User: How does a binder cover a greasy patch of leucines and aromatic rings while also accommodating the charged side chains around it? That is the problem at this largely helical site on the flagellar export chaperone FliS, from a Dehalococcoidia bacterium.

Target sequence: MSADLTKGLELIRRLYRRADGLMAKAEAALEGGDVEGARPPLFKAQEVISELLKALDFKKGGELAENLRRLYIFVWERLVQAGLTADAAALADARKVWAGLQAAWEEVDA

Starting binder: MDEEEAKDFLKAFIRALRKGNKALKRYGNGDLGGESEEEMEELEKIAEAIEEIVKDYKKLAKKILE

Computed backbone of the complex, before any changes:
């Protein structure tokens, strides 16, 4: 595996950690009853996921990219719901799927 | 899509990524592992898809992480 691929994988993991950290901040705010404090990190997490989605090239990424797109949409929709209605369960759903994606990328050895 | 469908897609994604990782390691180690020609073609396509996603996200990382 090339050094270029290794560096790219590390950047993916950092991107995913950025989104996870934002979701964790929102979750902590909701647990503390701070609905307004949850919304800025939720919005930022939605923006990160939207950018990840926009960057995918489905012509070259094939079914793997398509599966990833569907998962991003699910997570994004659950984050929207969490912000609109202070729905901690929707946020938990999003975080569970996100954690699965993170773990999958961690398994790829460069 | 609902939560159960999302779990199915997640399982499929994880399975595909593991296959691609095996292919990436095979190229690095020279280990064929006894796969059929059909299995090798599938693994190569998945490994290529991983490389393309990585390439797409390298550009994005400069924007988001900096």

Reply: The binder meets it with two helices. Every structure and effect described here comes from computation, and none is confirmed by experiment. Each trial changes the binder and is compared with the parent sequence, the best design up to that point.

User: The first trial changes Asp56 to Arg. In the second helix, Asp56 hydrogen bonds to the backbone of target Asp57. What happens?

Reply: It is a predicted gain, and Arg56 joins the parent sequence. It hydrogen bonds to the backbone of target Ala55 and lies against target Phe58, which binder Glu52 and Ile53 now also touch. Its long side chain probably helps cover that ring.

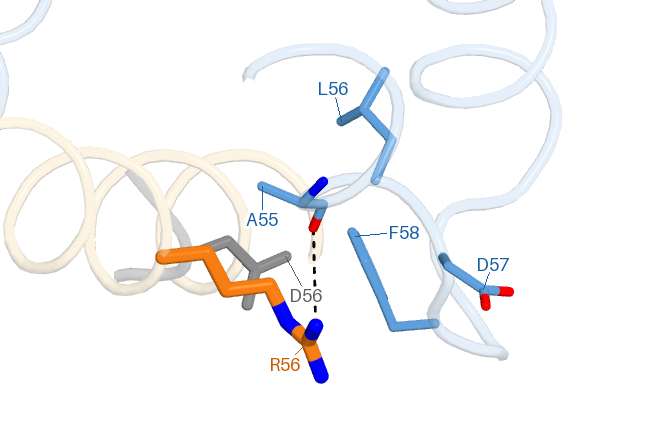
Asp56 to Arg, with the old side chain gray, the new one orange, and target Ala55, Asp57 and Phe58 blue. Dashes in these pictures mark polar contacts in a single prediction; the text follows the consensus of the predictions, so the two can differ.

User: What about Met1 to Ile, where the binder's tip rests on target Arg70 and Phe74?

Reply: The change is disfavored by the calculation, so Met1 stays. Isoleucine touches the same residues, leaving the loss unexplained.

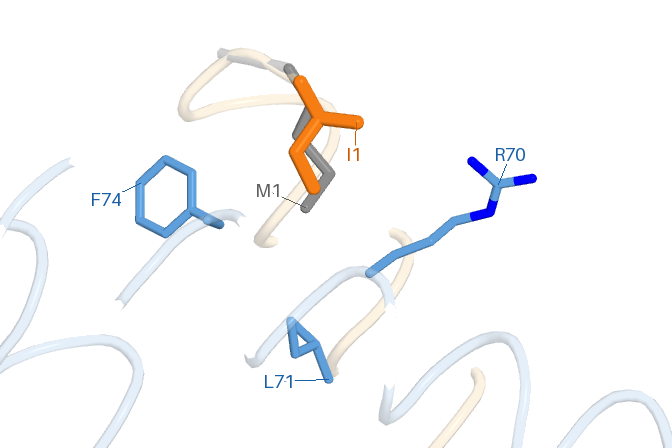
Met1 to Ile, beside target Arg70 and Phe74.

User: And Lys63 to Arg? Late in the second helix, Lys63 forms a salt bridge with target Glu51.

Reply: The prediction hardly moves, and Lys63 remains. Arginine makes the same bridge, so either cation seems to serve.

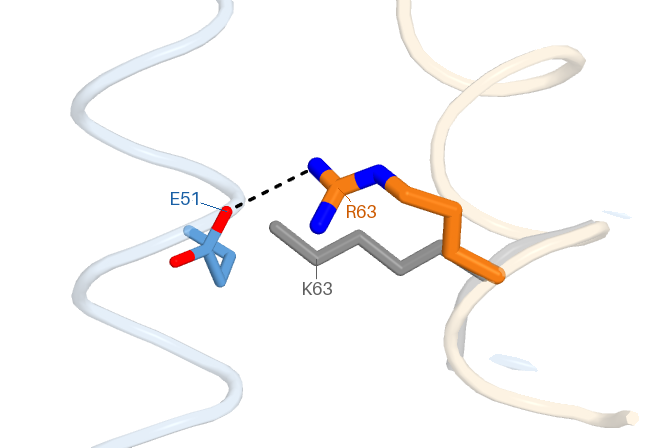
Lys63 to Arg, with target Glu51.

User: In the first helix, Ile14 grazes target Ala104 and Glu107, while Leu17 contacts target Ala104, Trp105 and Val108. What of Ile14 to Leu with Leu17 to Ile?

Reply: The pair is neutral in silico and is not kept. Leu14 sits more snugly and Ile17 adds target Leu64, but reshaping already hydrophobic side chains appears to offer little here.

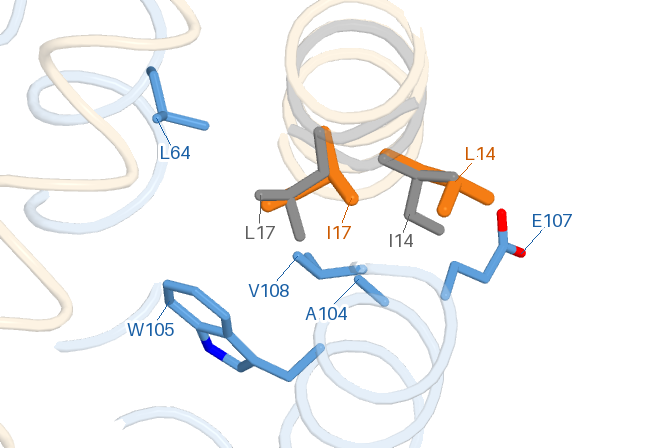
Ile14 to Leu and Leu17 to Ile, near target Leu64, Ala104, Trp105, Glu107 and Val108.

User: In that helix, Glu3 lies near the like charge of target Asp93, and Ala16 scarcely reaches target Leu64. How do Glu3 to Arg and Ala16 to Gln fare?

Reply: Together they outperform the parent sequence in silico, and both carry forward. Arg3 forms a salt bridge with target Asp93, though it approaches target Arg78, and Gln16 settles against target Glu63 and Leu64. Better charge pairing, added coverage or both could be responsible.

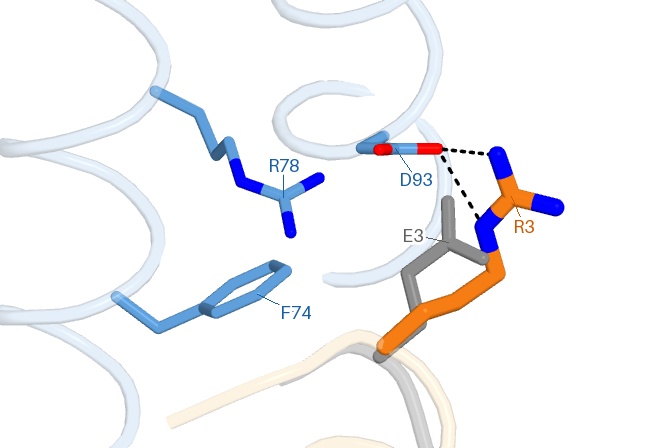
Glu3 to Arg, with target Arg78 and Asp93.

User: Next come Ala6 to Leu and Leu65 to Val. Ala6 touches target Phe74, and Leu65, ending the second helix, touches target Arg14 and Leu15.

Reply: That is a large predicted loss, and both are dropped. Leu6 additionally reaches target Val97, but binder Met1 leaves target Phe74, and Val65 only skims its partners. Crowding at position 6 or lost reach at 65 may explain it.

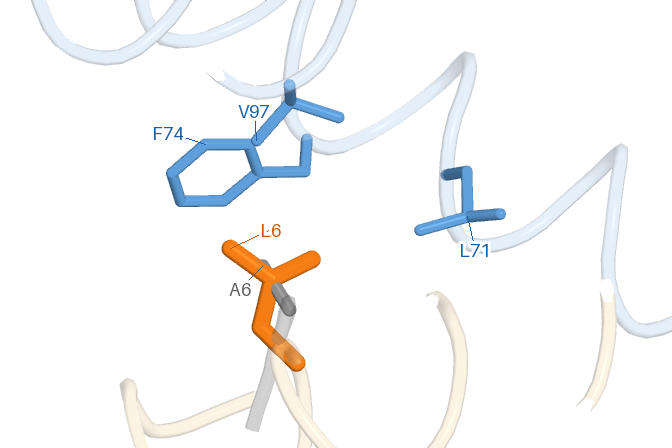
Ala6 to Leu, beside target Phe74 and Val97.

User: What about Asn21 to Val with Gly28 to Ser? Asn21 hydrogen bonds to the backbone of target Glu107 and Asp109 and touches Val108 between them. Gly28, in the binder's loop, has no stable contact.

Reply: The calculation is indifferent, so neither is adopted. Val21 keeps the nonpolar contact but loses the hydrogen bonds, while Ser28 bonds to the backbone of target Met1. The effects may cancel, or both may be small.

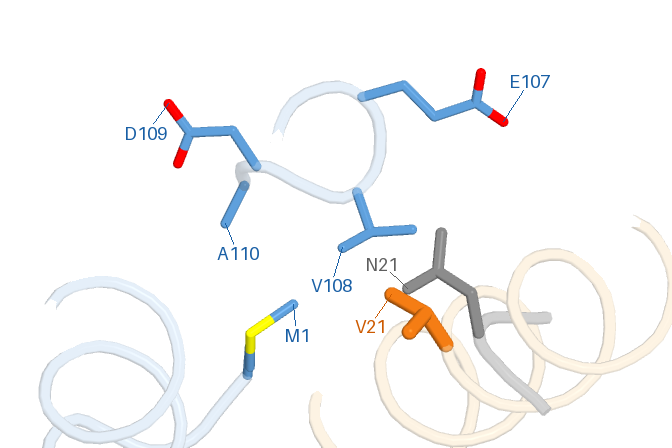
Asn21 to Val, with target Glu107, Val108 and Asp109.

User: And Gly28 to Ser alone, at that unengaged loop position?

Reply: Again there is no appreciable predicted difference, and Gly28 stays. The bond to target Met1 recurs without benefit, which suggests it was not masking a major cost from Val21.

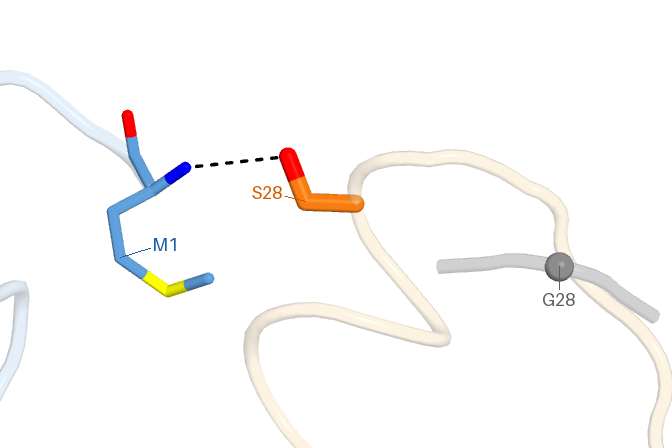
Gly28 to Ser near target Met1, with the old binder laid onto the new pose.

User: How about Asp2 to Phe with Glu51 to Lys? Binder Asp2 grazes target Phe74 and Arg78, and binder Glu51 grazes target Leu5.

Reply: They come out level in silico and are set aside. Phe2 only brushes target Phe74 and Lys51 has no lasting partner, so both positions look peripheral.

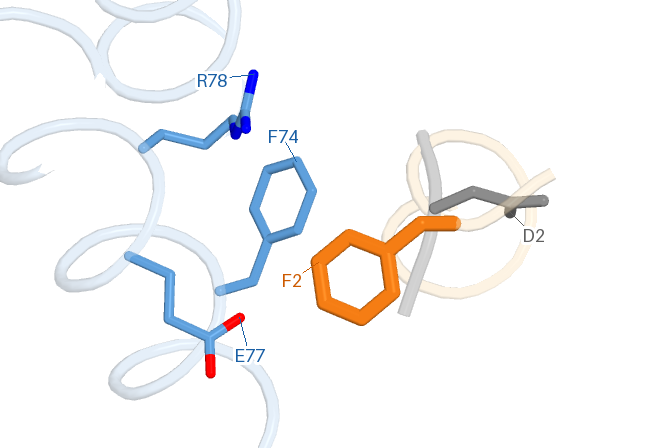
Asp2 to Phe, near target Phe74 and Arg78.

User: Arg18 forms a salt bridge with target Glu107, and Ile50 contacts target Leu64. What follows from Arg18 to Lys and Ile50 to Val?

Reply: A computed tie leaves the parent sequence in place. Both contacts survive, as might be expected of conservative changes.

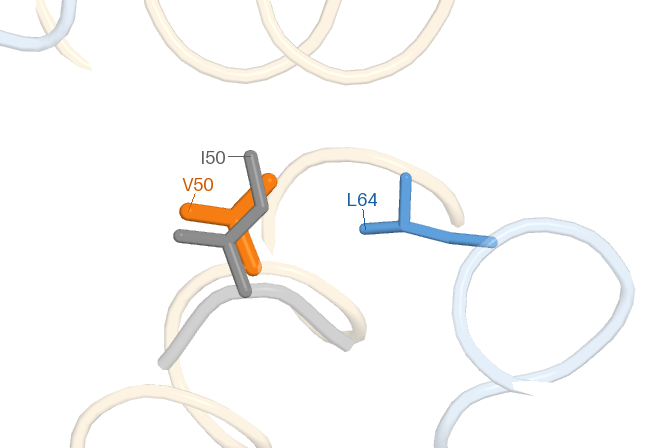
Ile50 to Val, beside target Leu64.

User: What of Arg3 to Leu with Ala49 to Thr? Arg3 pairs with target Asp93 near target Arg78, and Ala49 touches Gly61 in a target loop.

Reply: The pair is expected neither to help nor to hurt, and is not retained. Leu3 lies against target Phe74 and Asp93, and Thr49 adds target Phe58 and Leu64. New packing may offset the lost bridge, or simply avoiding an acid at position 3 may suffice.

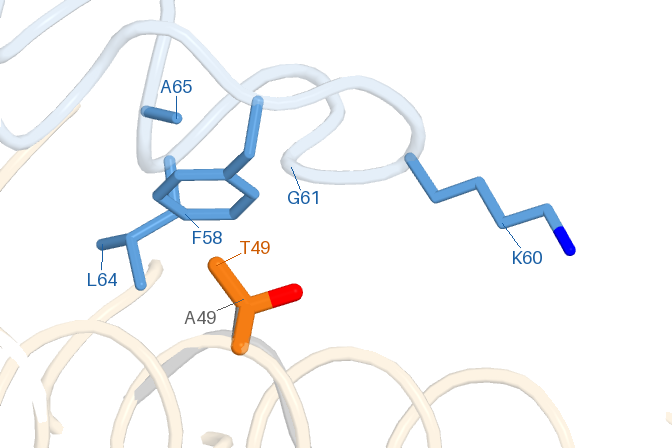
Ala49 to Thr, with target Phe58, Gly61 and Leu64.

User: Next are Lys7 to Trp and Leu65 to Ile. Lys7 sits near the like charge of target Lys96, and Leu65 meets target Arg14 and Leu15.

Reply: This design underperforms in silico and is discarded. Trp7 contacts target Lys96 and Ile65 keeps its partners, but binder Glu52 and Ile53 lose target Phe58. Both trials placing a beta-branched residue at 65 fare worse, though neither isolates it.

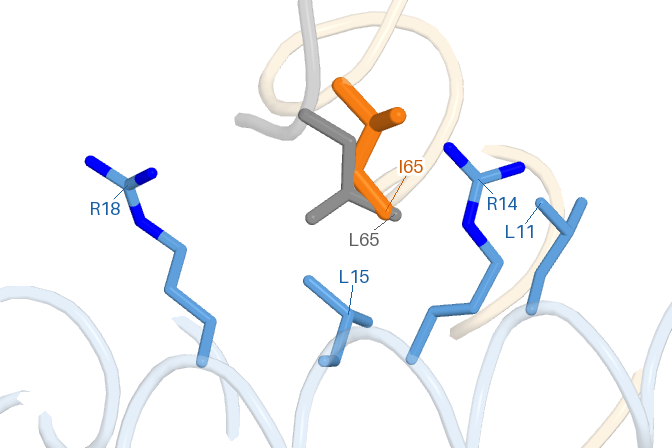
Leu65 to Ile, near target Arg14 and Leu15.

User: Phe13, midway along the first helix, sits among target Leu64, Leu68, Leu71, Leu101, Ala104 and Trp105. What does Phe13 to Asn do?

Reply: It is expected to hurt, so Phe13 stays. Asparagine retains only target Leu68 and Leu71. A small polar amide probably leaves this hydrophobic pocket underfilled.

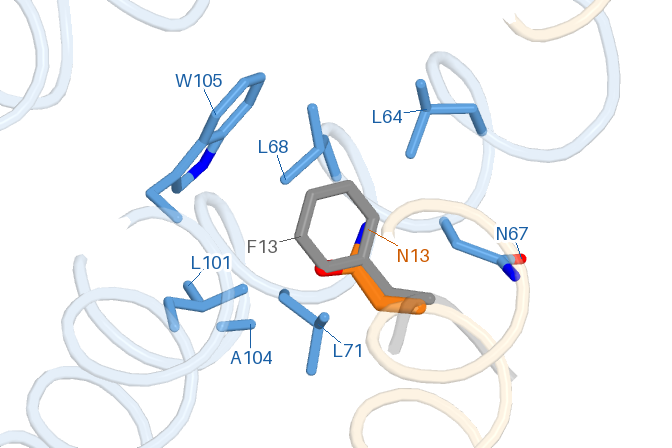
Phe13 to Asn, among target Leu64, Leu68, Leu71, Leu101 and Trp105.

User: And Ala12 to Gly with Leu24 to Glu? In the same helix, Ala12 skims target Glu63 and Asn67, and Leu24 rests on target Leu5.

Reply: The calculation strongly disfavors them, and neither is kept. Gly12 just brushes target Asn67, and Glu24 nearly loses target Leu5. Glycine may destabilize the helix, and a carboxylate is a poor partner for leucine, but their shares cannot be separated.

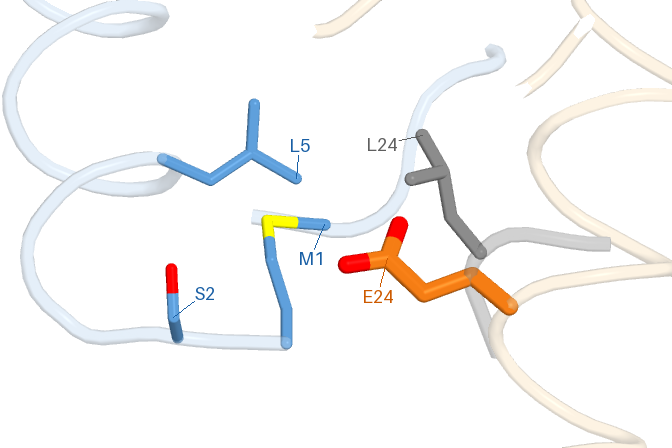
Leu24 to Glu, near target Met1 and Leu5.

User: What about Asn21 to Glu with Val54 to Met? Asn21 bonds to the target backbone at Glu107 and Asp109, while Val54 nestles among target Leu5, Gly8, Leu9 and Ile12.

Reply: The result is a predicted loss, so the parent sequence stands. Glu21 keeps a backbone bond to target Asp109 but brings like charges together, and Met54 loses target Ile12. Repulsion or poorer fit could be the cause.

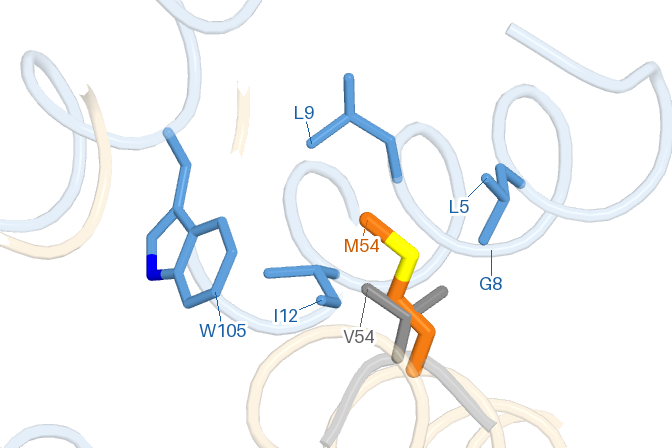
Val54 to Met, with target Leu5, Gly8, Leu9 and Ile12.

User: How does Arg18 to Lys fare alone, given the arginine's bridge to target Glu107?

Reply: It makes little computed difference, and Arg18 remains. This time lysine hardly reaches the glutamate, suggesting that the bridge contributes little.

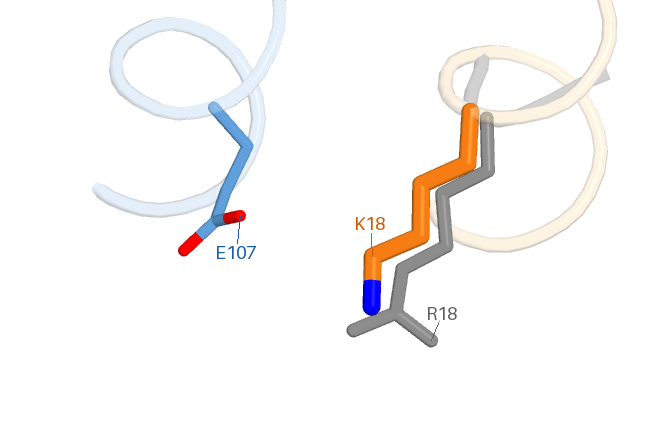
Arg18 to Lys, beside target Glu107.

User: Consider Asp2 to Tyr with Tyr57 to Gln. Asp2 grazes target Phe74 and Arg78. Tyr57 contacts target Ile12, Leu52, Ala55, Leu56 and Tyr72, hydrogen bonding to that tyrosine and the Leu52 backbone.

Reply: The pair is disfavored by the calculation and dropped. Gln57 still bonds to target Tyr72 but loses target Ala55, Leu56 and the backbone bond. Since Tyr2 remains marginal, the missing ring at 57 is the likelier cause, though it is not isolated.

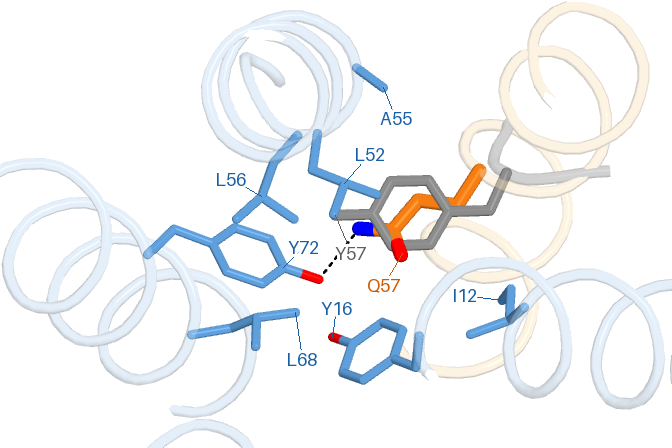
Tyr57 to Gln, among target Ile12, Leu52, Ala55, Leu56 and Tyr72.

User: What does Phe13 to Tyr do in the pocket lined by the target's leucines and Trp105?

Reply: It brings a large predicted loss, and Phe13 is retained. Tyrosine hydrogen bonds to target Trp105 and touches target Asn67, but loses target Ala104. The bond probably cannot repay the cost of stripping water from a hydroxyl and fitting it into a nonpolar pocket.

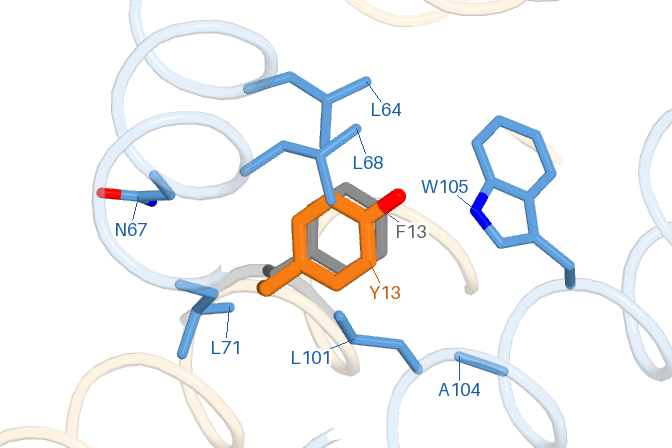
Phe13 to Tyr, with target Asn67, Leu68, Leu101, Ala104 and Trp105.

User: And Ala12 to Lys, where alanine lightly touches target Glu63 and Asn67?

Reply: The prediction is essentially unchanged, and Ala12 stays. Lysine only grazes target Asn67 and forms no salt bridge, so its charge apparently goes unused.

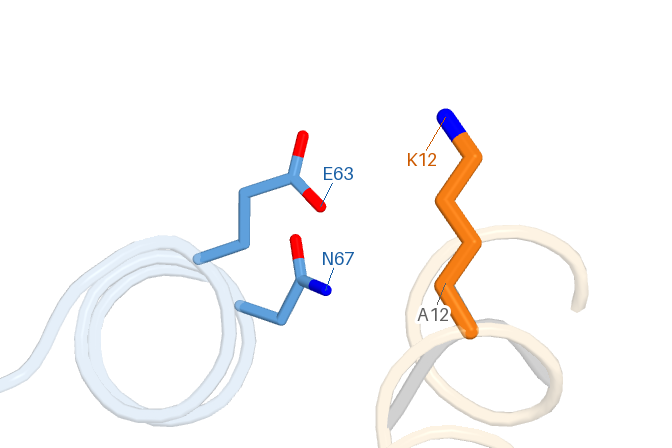
Ala12 to Lys, near target Glu63 and Asn67.

User: Which design is best overall?

Reply: The one carrying Glu3 to Arg, Ala16 to Gln and Asp56 to Arg. It far outperforms the start in silico, and its interface is predicted with confidence.

Final binder: MDREEAKDFLKAFIRQLRKGNKALKRYGNGDLGGESEEEMEELEKIAEAIEEIVKRYKKLAKKILE

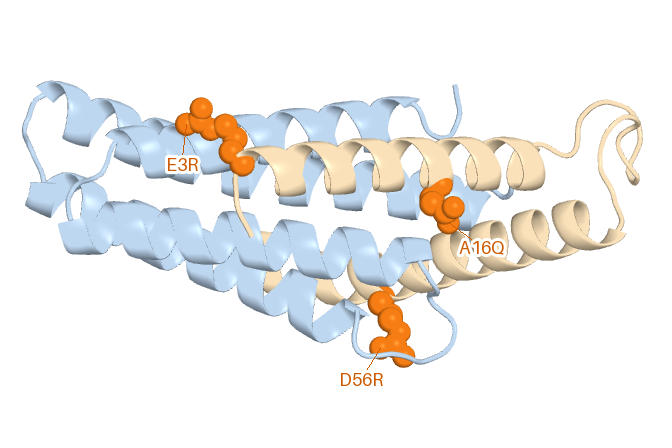
The final complex, with the target pale blue, the binder pale orange and the side chains that differ from the start as orange spheres.

User: What does this target want from a binder?

Reply: The predictions favor a hydrophobic center built around binder Phe13, where both a small amide and an added hydroxyl are disfavored. Binder Phe9, Leu10, Leu17 and Ile53 extend that modelled surface. Paired changes suggest, less firmly, keeping an aromatic Tyr57, a compact Val54, a small Ala6 and leucines at 24 and 65. Methionine is preferred over isoleucine at position 1.

Around that center, the calculation favors Arg56 reaching target Ala55 and Phe58, and Arg3 together with Gln16. Swapping one cation for another at binder 18 or 63, or adding a loop hydrogen bond at 28, brings no predicted benefit. The clearest thing to avoid is polarity at position 13. More tentatively, the predictions also argue against glycine at 12 and acidic side chains facing target Asp93, Asp109 or Leu5.